Student: This site on the PadR family transcriptional regulator from Brochothrix thermosphacta mixes aromatic and aliphatic side chains with charges and exposed backbone. How does a binder cover the greasy parts while satisfying the polar ones?

The target is: MESELKISSQMLKGILEGCILIVISRETVYGYEMNKKLQAFGFSPLSEGTIYPLLLKLQNKGLIESEQRLSPDGPKRKYFSLSDTGQVECERFIQQWRILRHSVDQLIEGGGSCDEGTNS

My starting 70-residue minibinder is: SPEEPPERGDGEFMEAVAEAGRAIEADRDPDSPGRRRARRRLRALLRRYRGMSEARATAEVDEIFSALLD

Computed backbone of the complex, before any changes:
Amino acid sequence: MESELKISSQMLKGILEGCILIVISRETVYGYEMNKKLQAFGFSPLSEGTIYPLLLKLQNKGLIESEQRLSPDGPKRKYFSLSDTGQVECERFIQQWRILRHSVDQLIEGGGSCDEGTNS
Amino acid sequence: SPEEPPERGDGEFMEAVAEAGRAIEADRDPDSPGRRRARRRLRALLRRYRGMSEARATAEVDEIFSALLD
């Protein structure tokens, strides 16, 4: 039944960090935009309790950098961009995701005959 | 102005989240004065910049602290 399909919080946690790096790699964004950008790609709405701690974590790891800029309306906003290390980690995540996606897709497409042979 | 949230949302949120993280590191007591102050600041920001009720803001602050403790 199609009540509500959600990715488990455990799986989403690891994926969200990489997804945030990808969003920031494409454009300089401020924190308020992050949730909207992710939703535009099909993610369910995320709480502030998910987004801001993740941004802080990535910043503390040295993967993203922030600066305050005046917005077109005059008020200052905090914008994020990738550090050099963050660029490397972003590309690493993309490559790891493509590998994982391919493996899972093969299992789904009935590559189970190969899996049965391996186990036997 | 009406198309965008108040300008102090992102910067104030990030600073308040960082303050909460420091309060967690400074004192393992979940009810320490520093943690309670950080919780109050985060609730106030959520109510001001996101229009949340007190109950919703409290739940969001709990999520923030849970994420920081992980």

Tutor: Every structure and outcome here is computed from modelled complexes, not measured. Initially, binder helix 1 lies against target Y52 and L56, helix 2 meets target E48, and helix 3 crosses target G49 and P53. Each step edits the incumbent, the best binder so far.

Student: How would M14K+I64T change the interaction with the target?

Tutor: It is predicted to weaken it greatly. Binder M14 sits among target Y52, L55, L56 and F80, and binder I64 covers target G49. The variant has no reliable pose. Adding charge and polarity at nonpolar contacts is a plausible cause.

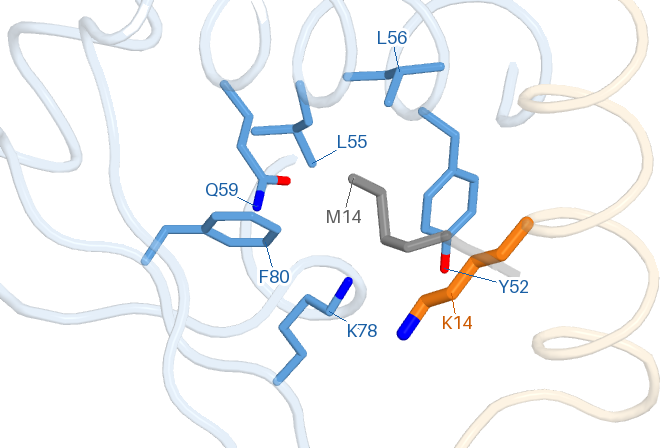
M14K is shown near target Y52, L55, L56 and F80, with the old side chain gray, the new one orange and target residues blue. The close-ups each come from a single predicted structure, whose polar contacts are dashed; only those that persist from model to model count as bonds in the text.

Student: Would ordering F13W+D70E give me a better binder than I have now?

Tutor: No, a much worse one is expected. Binder F13 rests on target Y52, and the binder's terminal D70 pairs with target K13. Both side chains grow and may no longer fit, but the modelled placement is too uncertain to tell.

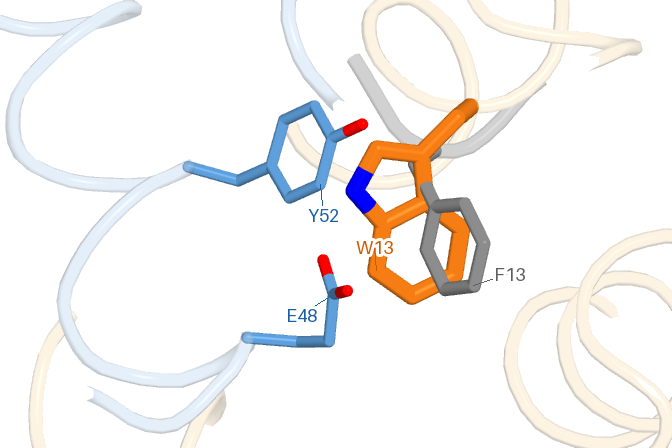
F13W is shown beside target E48 and Y52.

Student: If E4L+E7T+L46V+E60D were made, would you call the result stronger or weaker?

Tutor: Far weaker by prediction, with no dependable docking. Binder E4 and E7 only graze the target, whereas L46 meets target E48 and binder E60 hydrogen-bonds to the backbone of target E48 and G49. Shorter side chains might fail to reach.

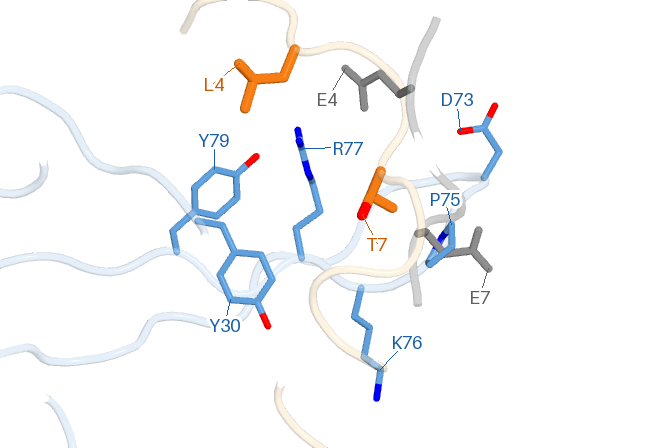
E7T and E4L appear with target D73, P75, K76 and R77.

Student: What would E7R+E63K do to the interaction?

Tutor: The prediction is that it weakens. Binder position 7 loses its light touch on target P75, K76 and R77, and binder R50 leaves target Y32, though binder K63 still covers target G49. Positive charge may be unwelcome near that basic stretch.

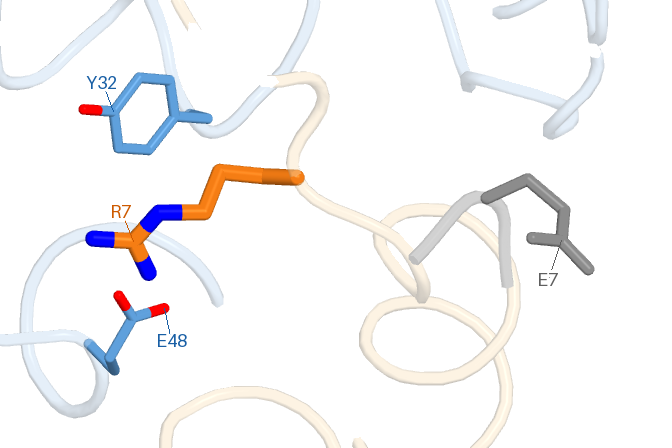
E7R is shown with target Y32 and E48, the old binder overlaid on the new pose.

Student: Would D10S+M52Y give me a better binder?

Tutor: No, a predicted equivalent, so the incumbent stays. Binder D10 hydrogen-bonds to target Y52 and the backbone of G31 and Y32. Serine bonds to the target's K78 backbone instead, which may compensate. Binder position 52 skims target E48 either way.

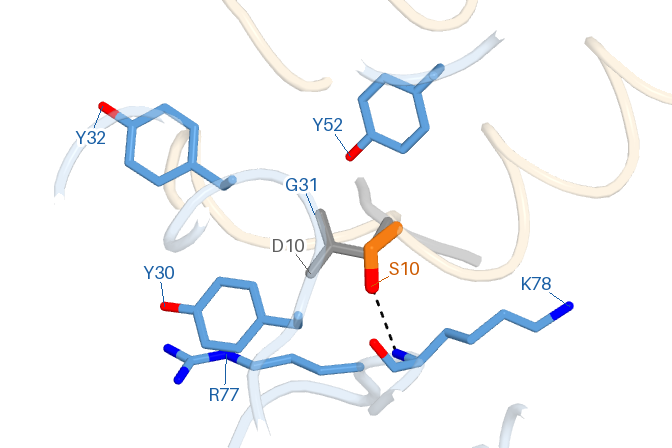
D10S appears among target G31, Y32, Y52 and K78.

Student: With V61I+A67I, is the result stronger or weaker?

Tutor: Much stronger in the model, and it becomes the incumbent. On binder helix 3, A67 meets only target P53. Isoleucine spreads across target T50, P53 and L54, while its backbone hydrogen-bonds to target K57. Elsewhere, binder G11 gains a backbone bond to target K76. Binder position 61 makes no lasting contact before or after, so greater burial at 67 is the likelier explanation, though the edits aren't separated.

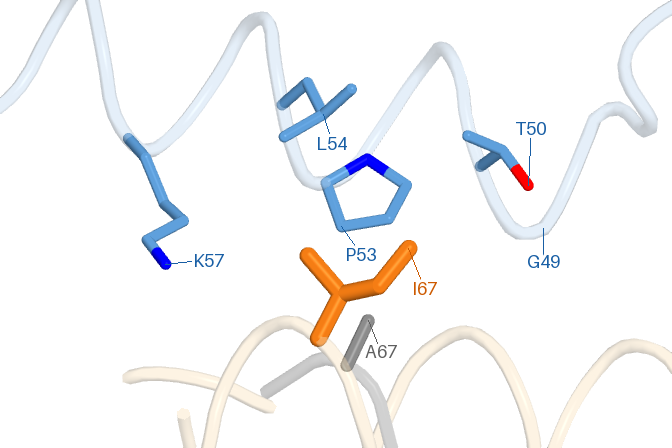
A67I is shown against target T50, P53, L54 and K57.

Student: How would P5I+D10T+M14E+L46H affect binding?

Tutor: It is expected to weaken it sharply, and no trustworthy pose emerges. Glutamate at binder 14 would bring a charge to target L55, L56 and F80, while replacing binder D10 puts its hydrogen bonds at risk. Any of the edits could contribute.

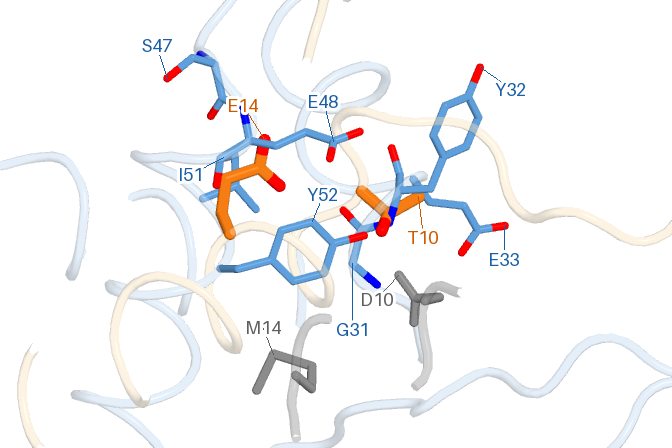
D10T and M14E appear with target G31, Y32, E48 and Y52, the variant overlaid on the earlier pose.

Student: Would ordering G11I+V17Y improve on the incumbent?

Tutor: No, it is computed to be far worse. Binder G11 bonds backbone to backbone with target K76, and binder V17 nestles against target Y52, P53 and L56. Extra bulk could crowd both places, although the new complex is too uncertain to show it.

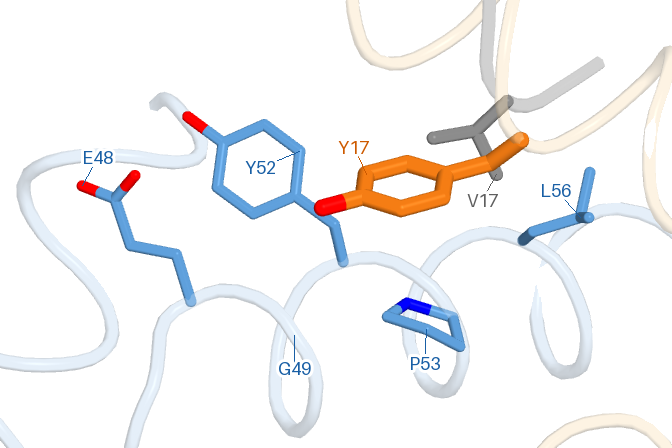
V17Y is shown near target Y52, P53 and L56.

Student: Would you call E4D+E7D+M14I+L68D stronger or weaker?

Tutor: Far weaker, as predicted, with no settled placement. Binder L68 covers target P53, a nonpolar ring that offers aspartate little. Isoleucine at binder 14 also branches close to the backbone and may fit poorly between target Y52 and F80.

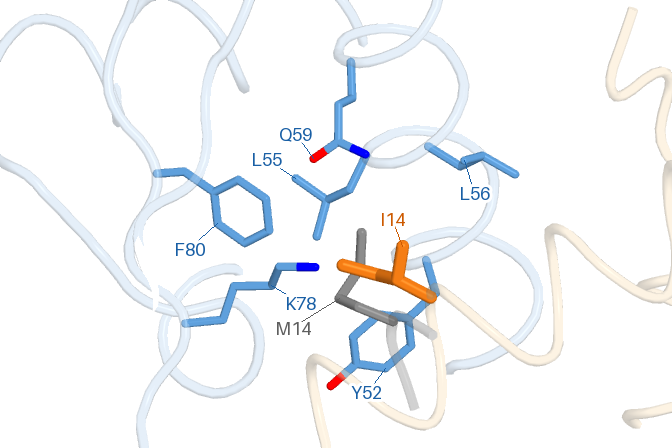
M14I appears among target Y52, L55, L56 and F80.

Student: How would G11N+M14L+L46W+I64V change the interaction?

Tutor: It is predicted to strengthen it, so all these edits carry forward. On binder helix 2, L46 only brushes target E48, whereas tryptophan hydrogen-bonds to it and lies against target E48 and G49; an indole offers both a broad face and an NH donor. Binder V64 keeps target G49 and P53 covered and adds a backbone bond to G49. Binder L14 retains target Y52, K78 and F80 but gives up L55 and L56, and binder N11 loses the backbone bond to target K76. The gains presumably outweigh the losses, but the credit belongs to the set.

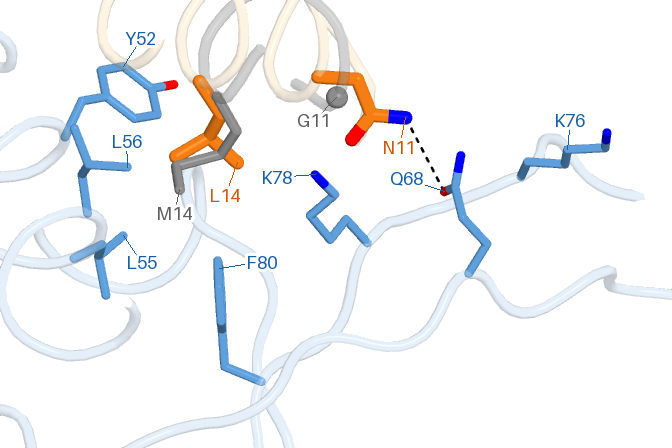
M14L and G11N are shown with target Y52, Q68, K76, K78 and F80.

Student: Would E4Y+L14M be a better binder to order?

Tutor: No, it is modelled as equivalent, and the incumbent stands. Binder Y4 newly reaches target Y30 and E33, while methionine regains target L55 and L56 and releases K78. The added contacts bring no evident benefit, and binder 14 seems to accept either side chain.

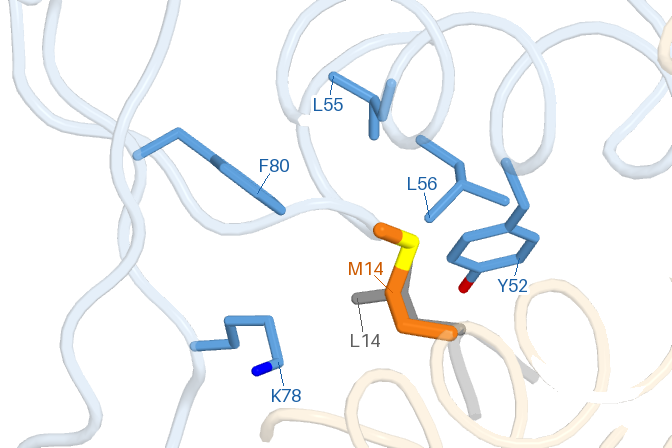
L14M appears beside target Y52, L55, L56, K78 and F80.

Student: If A18S+L68V were made, stronger or weaker?

Tutor: Much weaker by prediction, without a credible pose. Binder A18 hardly meets target L56, while binder L68 rests on target P53. Valine may fall short of that ring, and both replacements favor helices less, but the contacts don't establish a cause.

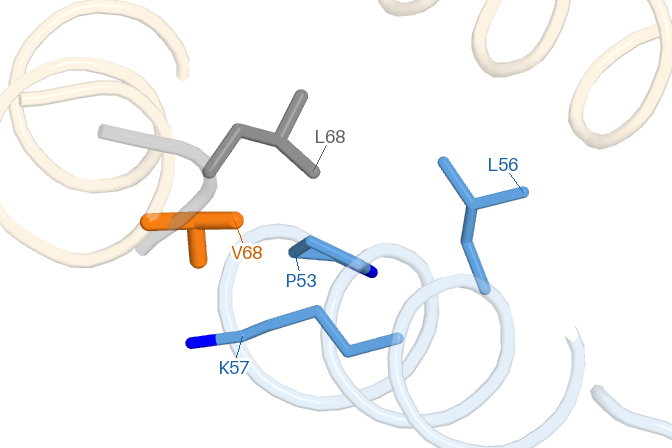
L68V is shown with target P53, L56 and K57, the variant overlaid on the earlier pose.

Student: What would E60S+I67D do to binding?

Tutor: It is expected to weaken it greatly. Binder I67 spans target T50, P53 and L54, whereas aspartate merely grazes P53. Binder S60 keeps the hydrogen bond to target S47 but loses the one to the target's G49 backbone, and binder L68 comes off target P53. Helix 3 appears to lose both nonpolar cover and a polar anchor.

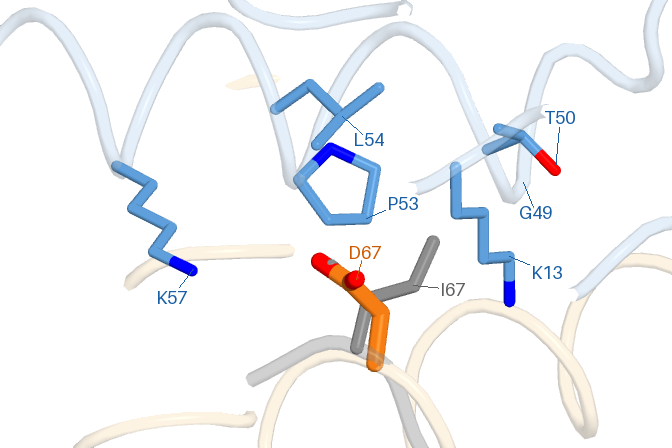
I67D appears near target T50, P53, L54 and K57.

Student: Would ordering E3Y+N11E+W46L+I67A get me a better binder?

Tutor: No, a far worse one in the model. Binder L46 cannot make tryptophan's hydrogen bond to target E48, and binder A67 keeps only target P53. Binder E11 leans on target K78, while binder Y3 finds no steady partner. Undoing two earlier enlargements probably costs more than the new contacts return.

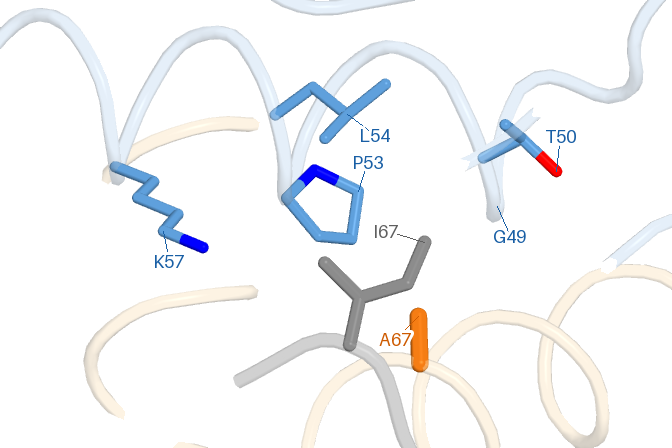
I67A is shown against target T50, P53 and L54.

Student: Is V64N+I67Y stronger or weaker?

Tutor: Predicted binding is far weaker, and the binder can't be placed reliably. Its V64 and I67 fit closely against the target helix from G49 to L54. A polar amide and a long aromatic ring may suit that surface poorly, so size alone seems insufficient.

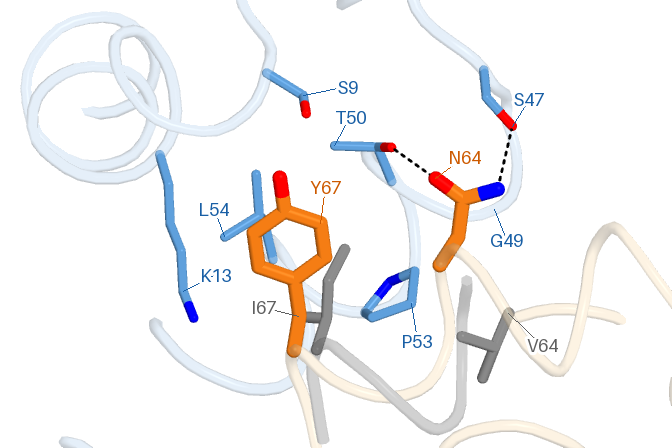
I67Y and V64N appear with target G49, T50, P53 and L54.

Student: How would W46F+E60M+I67A+D70Q alter the interaction?

Tutor: It is computed to weaken it severely. Binder F46, lacking an NH donor, scarcely reaches target E48. Binder M60 touches target S47 and G49 without glutamate's hydrogen bonds, and binder A67 again covers only target P53. The binder's last residue stays peripheral. Several losses probably add up.

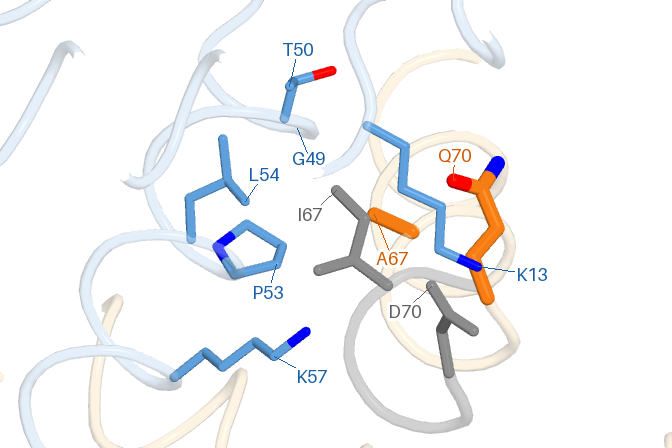
I67A and D70Q are shown near target K13, P53, L54 and K57.

Student: Would D10P+F13Y+L14N+D70N give me something better?

Tutor: No, the prediction is much worse, and the pose moves. Binder P10 loses aspartate's hydrogen bonds, and binder N14 keeps target Y52 but not K78 or F80. Binder Y13 trades target Y52 for the target's G49 backbone, while binder W46 lets go of target E48. Proline may also disturb helix 1.

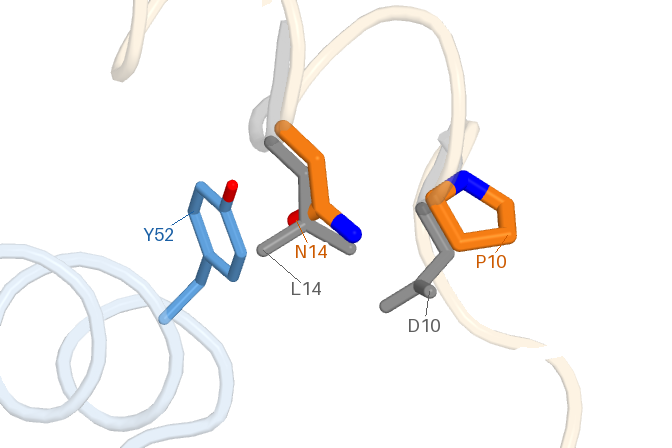
D10P and L14N appear beside target Y52, the old binder overlaid on the new pose.

Student: If E7I+R50S were made, would the binder be stronger or weaker?

Tutor: Weaker, according to the model. Salt bridges from binder E7 to target R77 and from binder R50 to target E48 both disappear, along with arginine's contact on target Y32. Neutral replacements can't pair those charges, though which loss matters more is unresolved.

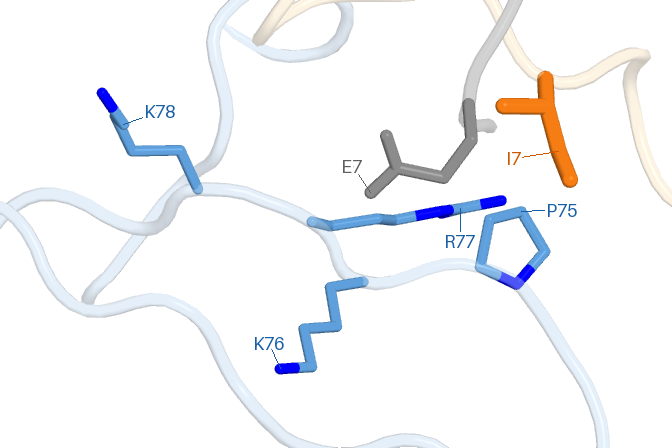
E7I is shown near target P75, K76, R77 and K78.

Student: How would N11D+F13D+V17I+L68Y change things?

Tutor: Binding is expected to weaken greatly, with no convincing pose. Binder F13 and V17 cover target Y52, and binder V17 and L68 cover target P53. Swapping an aromatic ring for a charge while enlarging the other two could spoil that packing.

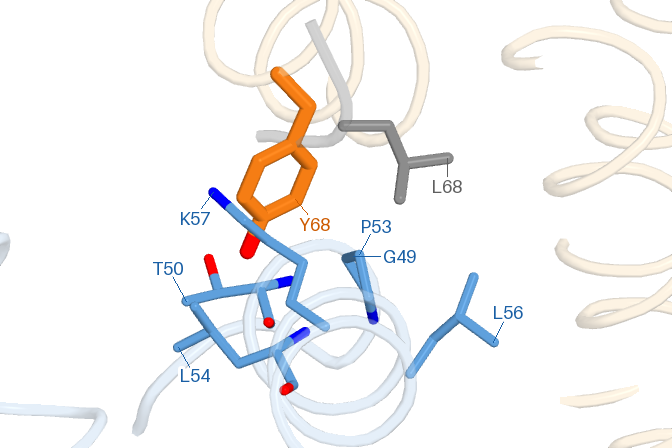
L68Y appears with target P53, L54, L56 and K57, the variant overlaid on the earlier pose.

Student: Which design comes out best overall?

Tutor: The incumbent carrying G11N+M14L+L46W+V61I+I64V+A67I. It is predicted to bind far better than the start, with a confidently modelled interface.

Its sequence is: SPEEPPERGDNEFLEAVAEAGRAIEADRDPDSPGRRRARRRLRALWRRYRGMSEARATAEIDEVFSILLD

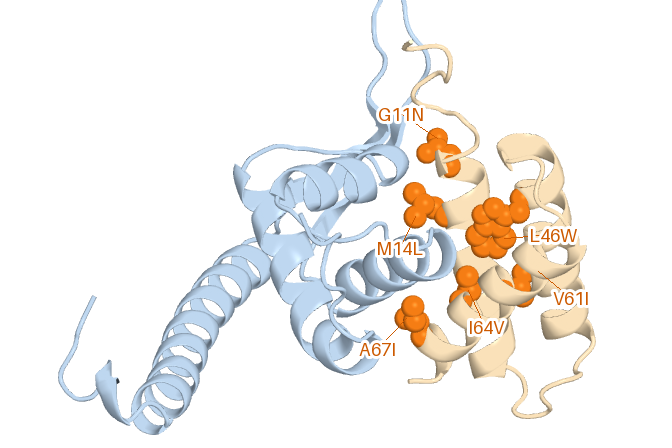
The whole final complex shows the target in pale blue and the binder in pale orange, with side chains that differ from the start as orange spheres.

Student: So what does this target want from a binder?

Tutor: The predictions favor fitted nonpolar cover around target Y52 and P53. On binder helix 1, that means phenylalanine at 13, leucine or methionine at 14 and a compact valine at 17. On binder helix 3, it means aliphatic V64, I67 and L68, with I67 extending to target T50 and L54.

Around that core, they favor polar partners: binder W46 donating a hydrogen bond to target E48, binder R50 pairing with the same glutamate, binder E60 bonding to target S47 and G49, and binder E7 facing target R77. Binder D10 engages exposed target backbone, though serine appears tolerable there.

They disfavor combinations that put charged or polar side chains at binder 13, 14, 64, 67 or 68, bring tyrosine to 17, 67 or 68, shrink 67 to alanine, or remove the salt bridges. Since every step combines edits, each preference at a single position remains an inference.